Designing a minibinder for a nuclear transport factor 2 family protein

Target sequence: MTVVHPAQPAEARATGTESAESSESTVRRYYDLVDSGDVAGLVSLFTPDATYHRPGYRPMVGHEAMTSFYSGERVIKEGRHTLDTVVEHGARIAVHGEFNGVLRDESTVSLRFADFFQVAGDGRFSRRDTFFFAPLV

Starting binder sequence: QELYFAPNFYGMSEEELDDLLESMEEAFKKSGLFKSDEAVDEFIEVLREVYDEGAHKSPNYYVPANEYI

Computed backbone of the complex, before any changes:
């Protein structure tokens, strides 16, 4: 008969503690991968059936659609996301930030954005919703 | 300079909208982007009205934001 010592909470916490910032850390890594152009890397952060909802598009479903978008349909040639606000609420991560970039036609863009990620049980994103604040002409 | 907010509520259920707007409210109040917490509350209400008017049925919808930012 083995007596389990209840003073070993670290084992349970170690297995139950994802990196406490793993969802936020994953979101920050997502933007690093986007900014560096690592399409395979960024897509791997999403579940196979994940959806991406972006203004001007119908929902993009799954890795193939996302890969196609990030590899060729996206008008951004290069850019940098600066995350001003990151809020974790349950399985959602909300982001507000700034984007500065160069389009494929060499023009520049500067805008504010909001992103909302749903995090699945395995730590990957099951949904991303993107919103923009942009000048009205 | 006039600003607009480009939401994408297409295909979103009311339950999904409620969850998203709750997260949006928290993030926007912490962001410093809006004039006040009350401005965020008003903006969120406008987004609900836009959804009710049909923004869940179109991928292209724009909301004036100048009054709130």
């Amino acid at each position: 008969m083995t007596v389990v010592h209840p003073a070993q909470p670290a084992e349970a916490r170690a297995t139950g503690t994802e990196s406490a910032e793993s969802s936020e850390s994953t979101v920050r890594r997502y933007y690093d991968l986007v900014d560096s152009g690592d399409v395979a890397g960024l897509v791997s952060l999403f579940t196979p059936d994940a959806t991406y909802h972006r203004p001007g598009y119908r929902p993009m479903v799954g890795h193939e659609a996302m890969t196609s978008f990030y590899s060729g349909e996206r008008v951004i040639k290069e850019g940098r996301h600066t995350l001003d606000t990151v809020v974790e609420h349950g399985a959602r991560i909300a982001v507000h930030g700034e984007f500065n970039g160069v389009l494929r036609d060499e023009s520049t863009v500067s805008l504010r954005f909001a992103d909302f990620f749903q995090v699945a049980g395995d730590g990957r994103f099951s949904r991303r919703d993107t919103f923009f604040f942009a000048p009205l002409v | 300079q006039e600003l607009y907010f480009a939401p994408n509520f297409y295909g979103m259920s009311e339950e999904e909208l409620d969850d998203l707007l709750e997260s949006m409210e928290e993030a926007f109040k912490k962001s410093g982007l809006f004039k006040s917490d009350e401005a965020v509350d008003e903006f969120i209400e406008v987004l609900r009205e836009v959804y009710d008017e049909g923004a869940h049925k179109s991928p292209n919808y724009y909301v004036p934001a100048n009054e709130y930012i």

All structures and binding effects here are predicted, not measured.

1. Problem: True or false: swapping the binder's serine 23 to phenylalanine loosens binding relative to the starting design. Solution: False; predicted binding is far tighter. On the binder's first helix, serine touches only the target's Phe116. The ring also reaches Val87, His89, Arg92, Ile93 and Ala94 on the target's strands, probably burying surface that the small, polar serine leaves exposed. This candidate becomes the current lead.

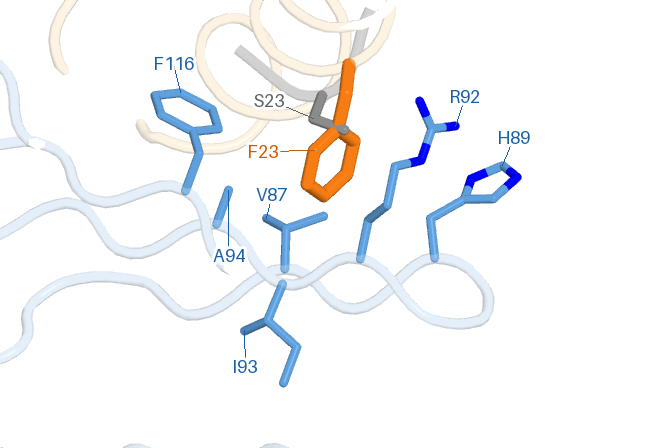
Serine 23 to phenylalanine, old side chain gray and new orange, with target residues including Val87, His89 and Phe116 in blue. In every panel, a dashed line is a polar contact in that particular model; the discussion ignores those that don't recur across predictions.

2. Problem: What is the binding verdict on methionine 12 to lysine? Solution: Favorable, with stronger predicted binding. In this binder loop, methionine only grazes the target's Arg127 and Asp129. Lysine forms a salt bridge with Asp129 and rests against target His53, gains that apparently outweigh the like charge of nearby Arg127. The swap joins Phe23 in the current lead.

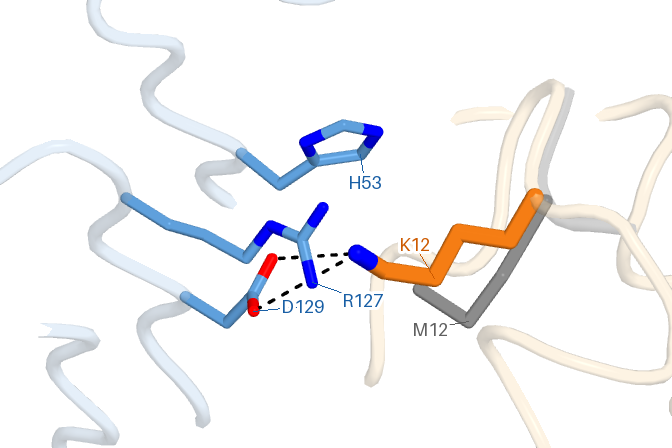
Methionine 12 to lysine, with target His53, Arg127 and Asp129.

3. Problem: Were the binder to carry glutamate 26 to phenylalanine, how would it fare? Solution: Likely worse than the current lead, so the swap is dropped. From the first helix, the ring touches target Val87 and His89 but cannot keep glutamate's hydrogen bond to His89. The binder's Phe23 also loses Val87, suggesting that the rings compete for space.

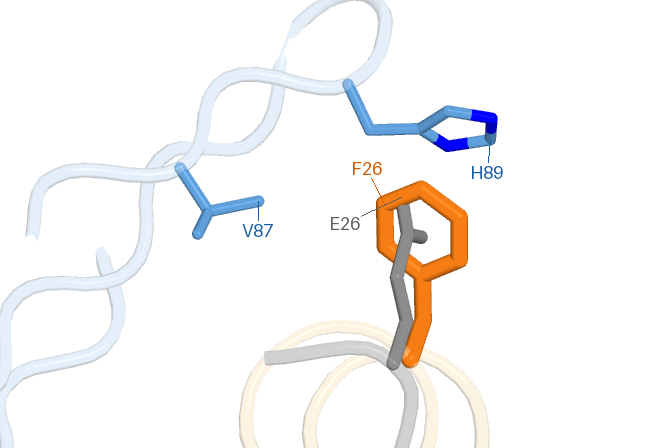
Glutamate 26 to phenylalanine, with target Val87 and His89.

4. Problem: Does phenylalanine 23 to alanine hurt or help the binder? Solution: It hurts predicted binding, and Phe23 stays. Alanine keeps target Phe116 but gives up the rest of the ring's patch. New polar links from binder Asp19 and Glu22 to target Arg92 apparently cannot compensate.

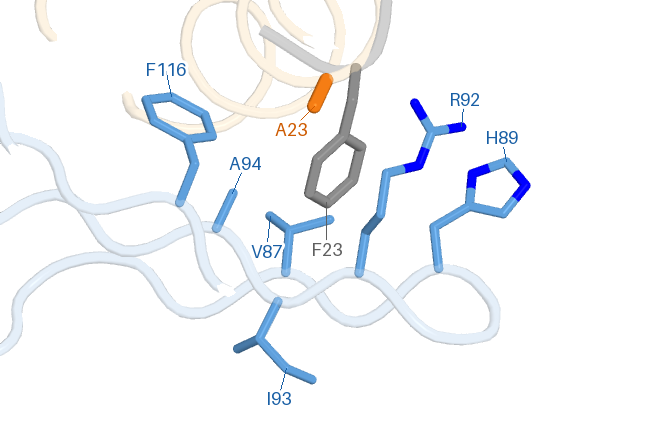
Phenylalanine 23 to alanine, with target residues including Arg92 and Phe116.

5. Problem: Does the candidate with phenylalanine 23 to methionine retain less affinity than the current lead? Solution: Yes, it is predicted to retain far less and is discarded. A flexible chain may be a poor substitute for a flat ring against the target's strands, but this candidate cannot be placed reliably, so no contacts support that explanation.

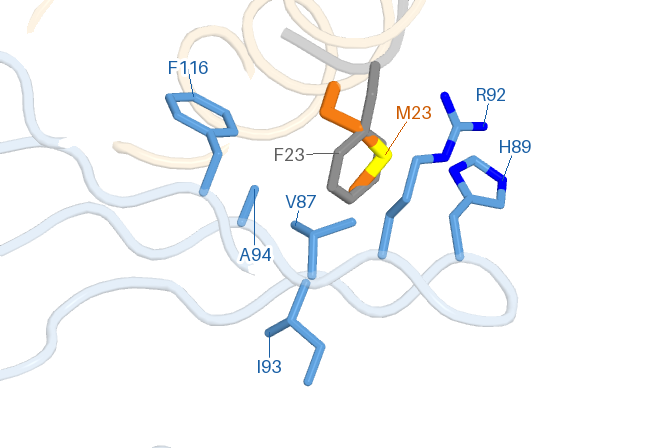
Phenylalanine 23 to methionine, with target residues including His89, Ala94 and Phe116.

6. Problem: True or false: with asparagine 8 to valine, the binder holds less tightly than the current lead. Solution: True; modelled binding is far weaker, so Asn8 stays. This loop asparagine hydrogen-bonds to the target backbone at Arg54 and Tyr57. Valine lies against target His53, Arg54 and Pro55, but its side chain cannot make such bonds. Binder Tyr10 also loses its hydrogen bonds to target His53 and Arg58, suggesting that the amide organizes the loop.

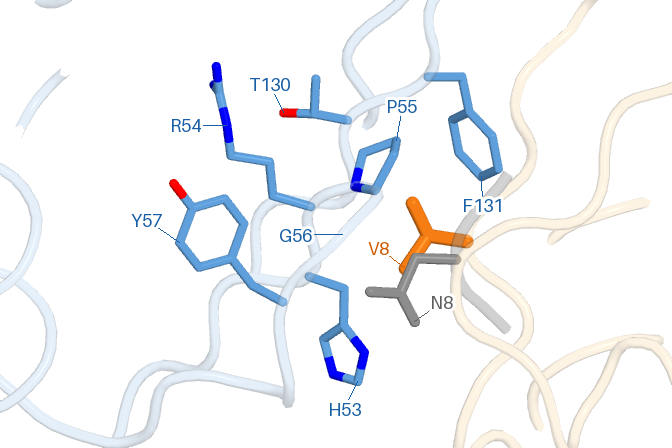
Asparagine 8 to valine, with target residues including His53, Arg54 and Tyr57.

7. Problem: What is the verdict on the binder's proline 59 to serine? Solution: Indifferent, with no real predicted change, and the current lead stands. Serine loses this loop's contact with target Tyr57 but preserves the backbone hydrogen bond to target Gly56, so the proline ring seems dispensable.

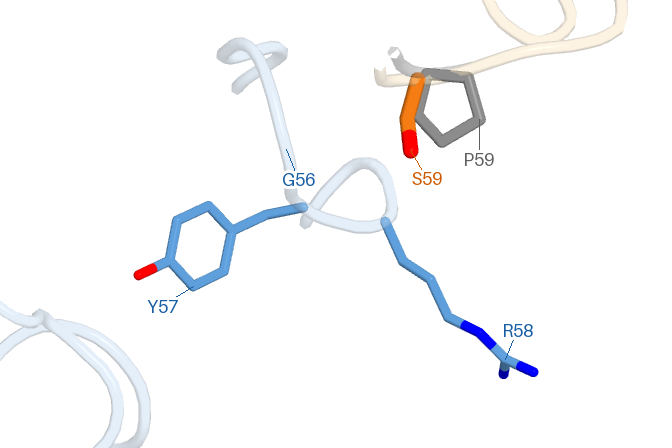
Binder proline 59 to serine, with target Gly56, Tyr57 and Arg58.

8. Problem: How would a binder carrying leucine 33 to isoleucine fare? Solution: Likely on par with the current lead, which keeps leucine. Both isomers reach target His96 and Phe133 from this loop, so the position of the branch appears to matter little.

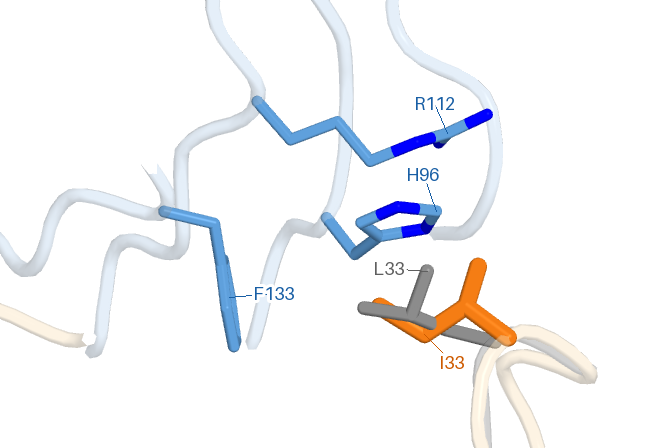
Leucine 33 to isoleucine, with target His96, Arg112 and Phe133.

9. Problem: Does swapping phenylalanine 28 to methionine hurt or help? Solution: It hurts predicted binding greatly and is not kept. From the binder's first helix, phenylalanine covers target Ala114, Phe116 and Phe133, whereas methionine finds no lasting contact. The ring's breadth and rigidity probably suit this aromatic surface.

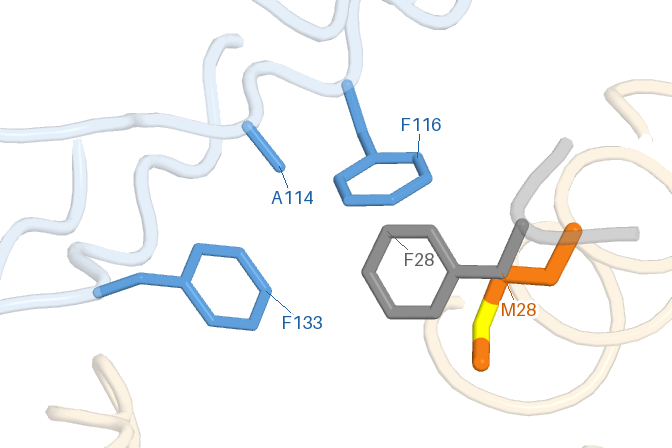
Phenylalanine 28 to methionine, with target Ala114, Phe116 and Phe133.

10. Problem: Does isoleucine 69 to tyrosine leave the binder with less affinity than the current lead? Solution: Yes, computed affinity falls, and Ile69 stays. At the binder's tail, tyrosine keeps target Phe133, adds target His96 and Arg112, and hydrogen-bonds to His96. Binder Leu33 loses Phe133, which may indicate crowding, though the contacts do not fully explain the decline.

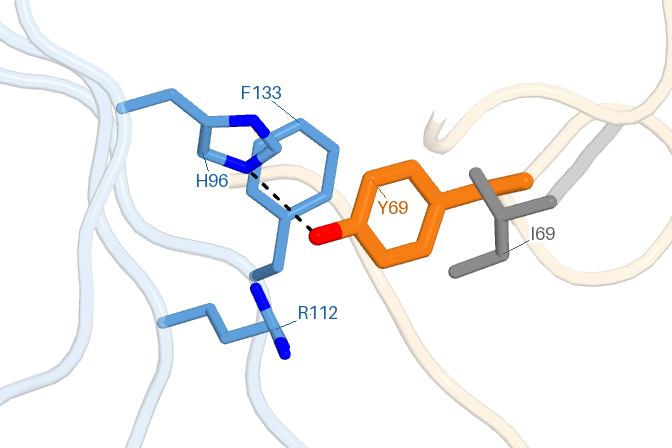
Isoleucine 69 to tyrosine, with target His96, Arg112 and Phe133.

11. Problem: True or false: the candidate with glutamate 16 to tyrosine binds less tightly than the current lead. Solution: True, by a wide predicted margin, so it is set aside. Glutamate, on the first helix, has no stable target partner, while tyrosine hydrogen-bonds to target Arg127 and Asp129. However, binder Pro7 loses target Phe131, and binder Asn8 loses its bonds to target Arg54 and Tyr57. Accommodating the ring may displace that binder loop.

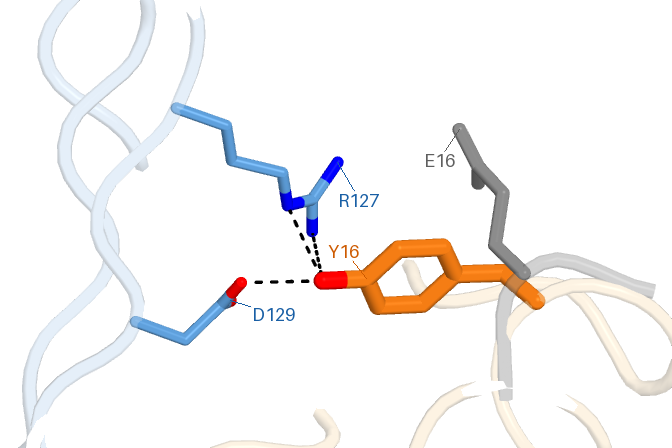
Glutamate 16 to tyrosine, with target Arg127 and Asp129.

12. Problem: What is the binding verdict on isoleucine 69 to leucine? Solution: Indifferent; expected binding is about the same, and the current lead is unchanged. Either side chain rests on target Phe133, so an aliphatic group of this size seems sufficient at the binder's tail.

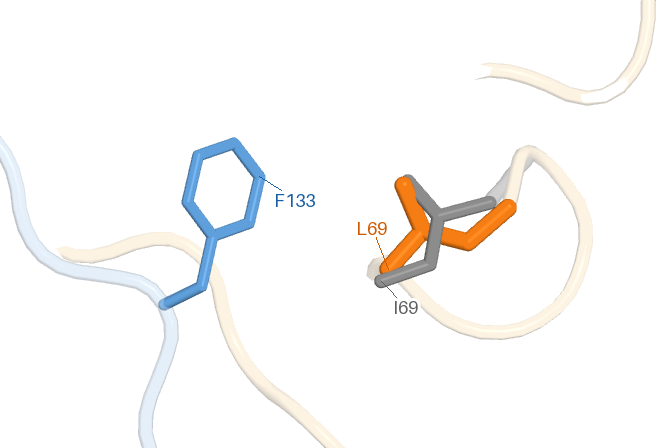
Isoleucine 69 to leucine, with target Phe133.

13. Problem: Were the binder to carry phenylalanine 9 to leucine, how would it compare? Solution: It is predicted to fare far worse than the current lead, which keeps Phe9. The loop phenylalanine sits against target Phe131, which leucine scarcely reaches. Hydrophobic character alone seems insufficient without the ring's reach.

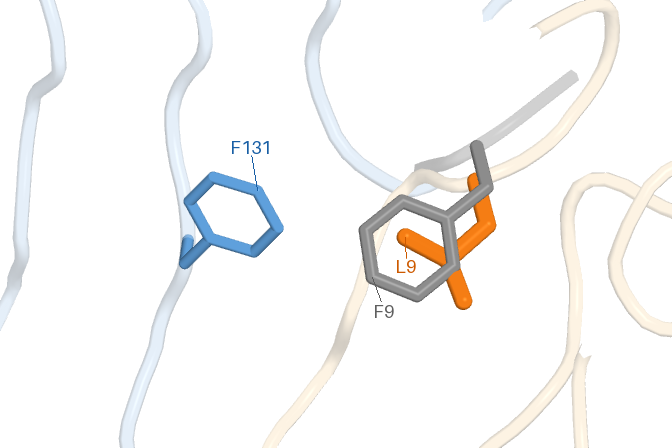
Phenylalanine 9 to leucine, with target Phe131.

14. Problem: Does alanine 6 to glutamine help or hurt binding? Solution: It hurts in the prediction, so Ala6 stays. On the binder's strand, glutamine preserves the contact with target Pro55 and the backbone hydrogen bond to target Phe132, and now leans on Phe132 too. Yet binder Asn8 trades its bonds to target Arg54 and Tyr57 for His53 and Thr130, suggesting that the extra bulk shifts the adjoining loop.

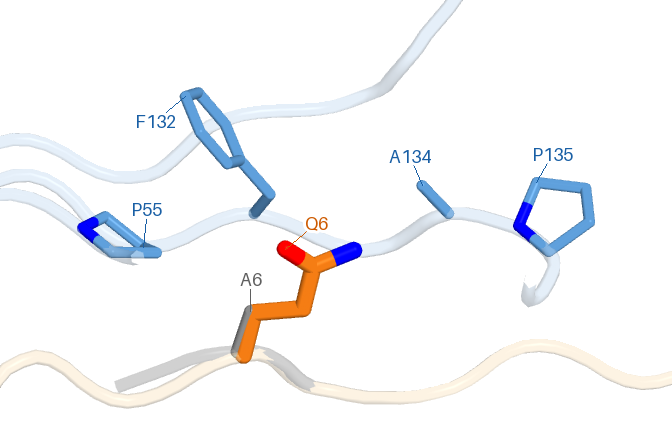
Alanine 6 to glutamine, with target Pro55, Phe132, Ala134 and Pro135.

15. Problem: Does the candidate with leucine 20 to arginine retain less affinity than the current lead? Solution: Yes, far less as modelled, and it is dropped. Leucine, on the first helix, nestles against target Phe116 and Phe131. Arginine leaves them for a salt bridge with target Asp129, close to the positive charge of target Arg127. Lost hydrophobic contact and repulsion probably outweigh the new bridge.

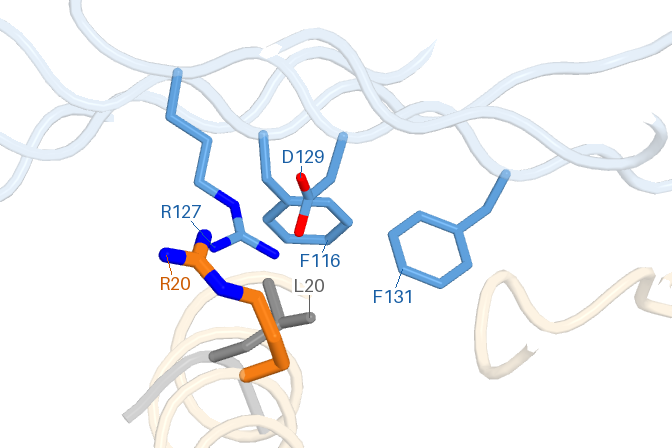
Leucine 20 to arginine, with target Phe116, Arg127, Asp129 and Phe131.

16. Problem: True or false: phenylalanine 23 to isoleucine weakens binding relative to the current lead. Solution: True; predicted binding is far weaker, and the ring stays. Isoleucine keeps most of the patch but misses target Val87, while binder Glu26 no longer lies against target His89. Aromatic shape may matter, but the contacts do not explain why the smaller alanine suffers less.

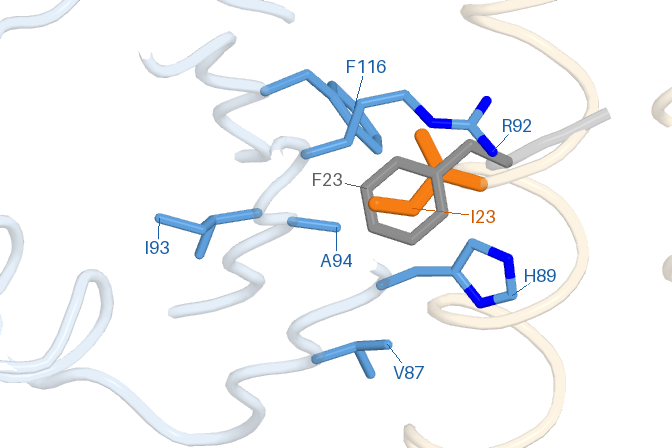
Phenylalanine 23 to isoleucine, with target residues including Val87, His89 and Phe116.

17. Problem: What is the verdict on phenylalanine 5 to leucine? Solution: Unfavorable, with much weaker predicted binding, so the swap is not kept. From the binder's strand, both residues touch target Phe131 and Phe133. With leucine, however, binder Asn8 loses its bonds to target Arg54 and Tyr57, and binder Tyr10 its bond to target His53. The ring may set a spacing that the following loop needs.

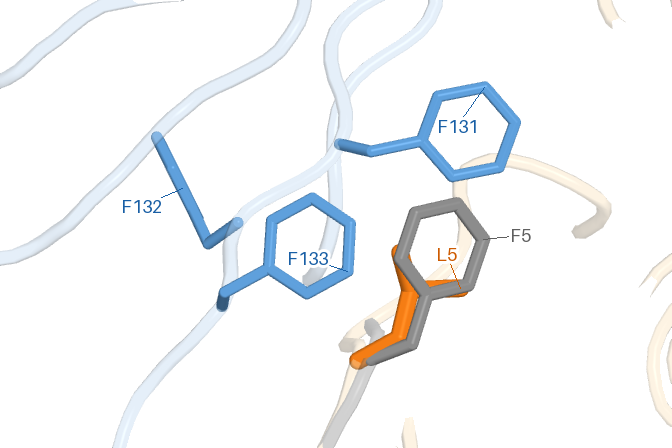
Phenylalanine 5 to leucine, with target Phe131, Phe132 and Phe133.

The best design overall is candidate 2, which combines serine 23 to phenylalanine with methionine 12 to lysine and is predicted to bind far better than the start.

Final binder sequence: QELYFAPNFYGKSEEELDDLLEFMEEAFKKSGLFKSDEAVDEFIEVLREVYDEGAHKSPNYYVPANEYI

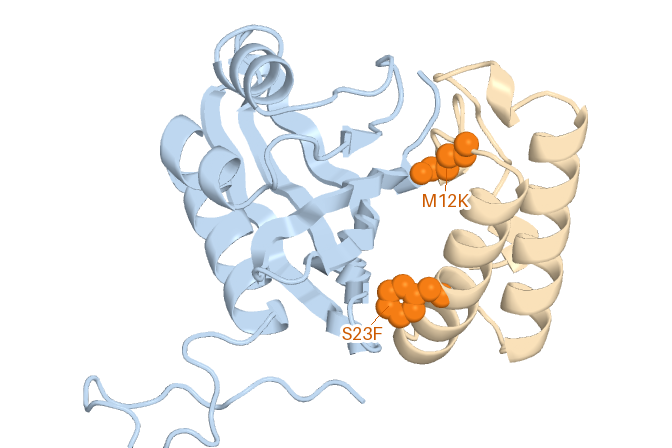
The final complex, target pale blue and binder pale orange, with the changed side chains, Lys12 and Phe23, as orange spheres.

The predictions favor a binder that covers the target's strands with aromatic rings: Phe23 across the patch around target Val87, His89 and Phe116, Phe28 over target Ala114, Phe116 and Phe133, and Phe5 and Phe9 against target Phe131. Binder Leu20 adds aliphatic contact beside them. Around this core, they favor a small residue at binder position 6 and specific polar partners: Asn8 for the backbone of target Arg54 and Tyr57, Lys12 for target Asp129, and Glu26 for target His89. Binder positions 33 and 69 accept leucine or isoleucine, and position 59 accepts proline or serine.

The predictions disfavor replacing the core rings with nonaromatic side chains, placing arginine at binder position 20, or adding rings at positions 16, 26 and 69. A new hydrogen bond or salt bridge is no guarantee of improvement: every candidate in which binder Asn8 loses its hold on target Arg54 and Tyr57 is predicted to bind less well, whatever it gains elsewhere.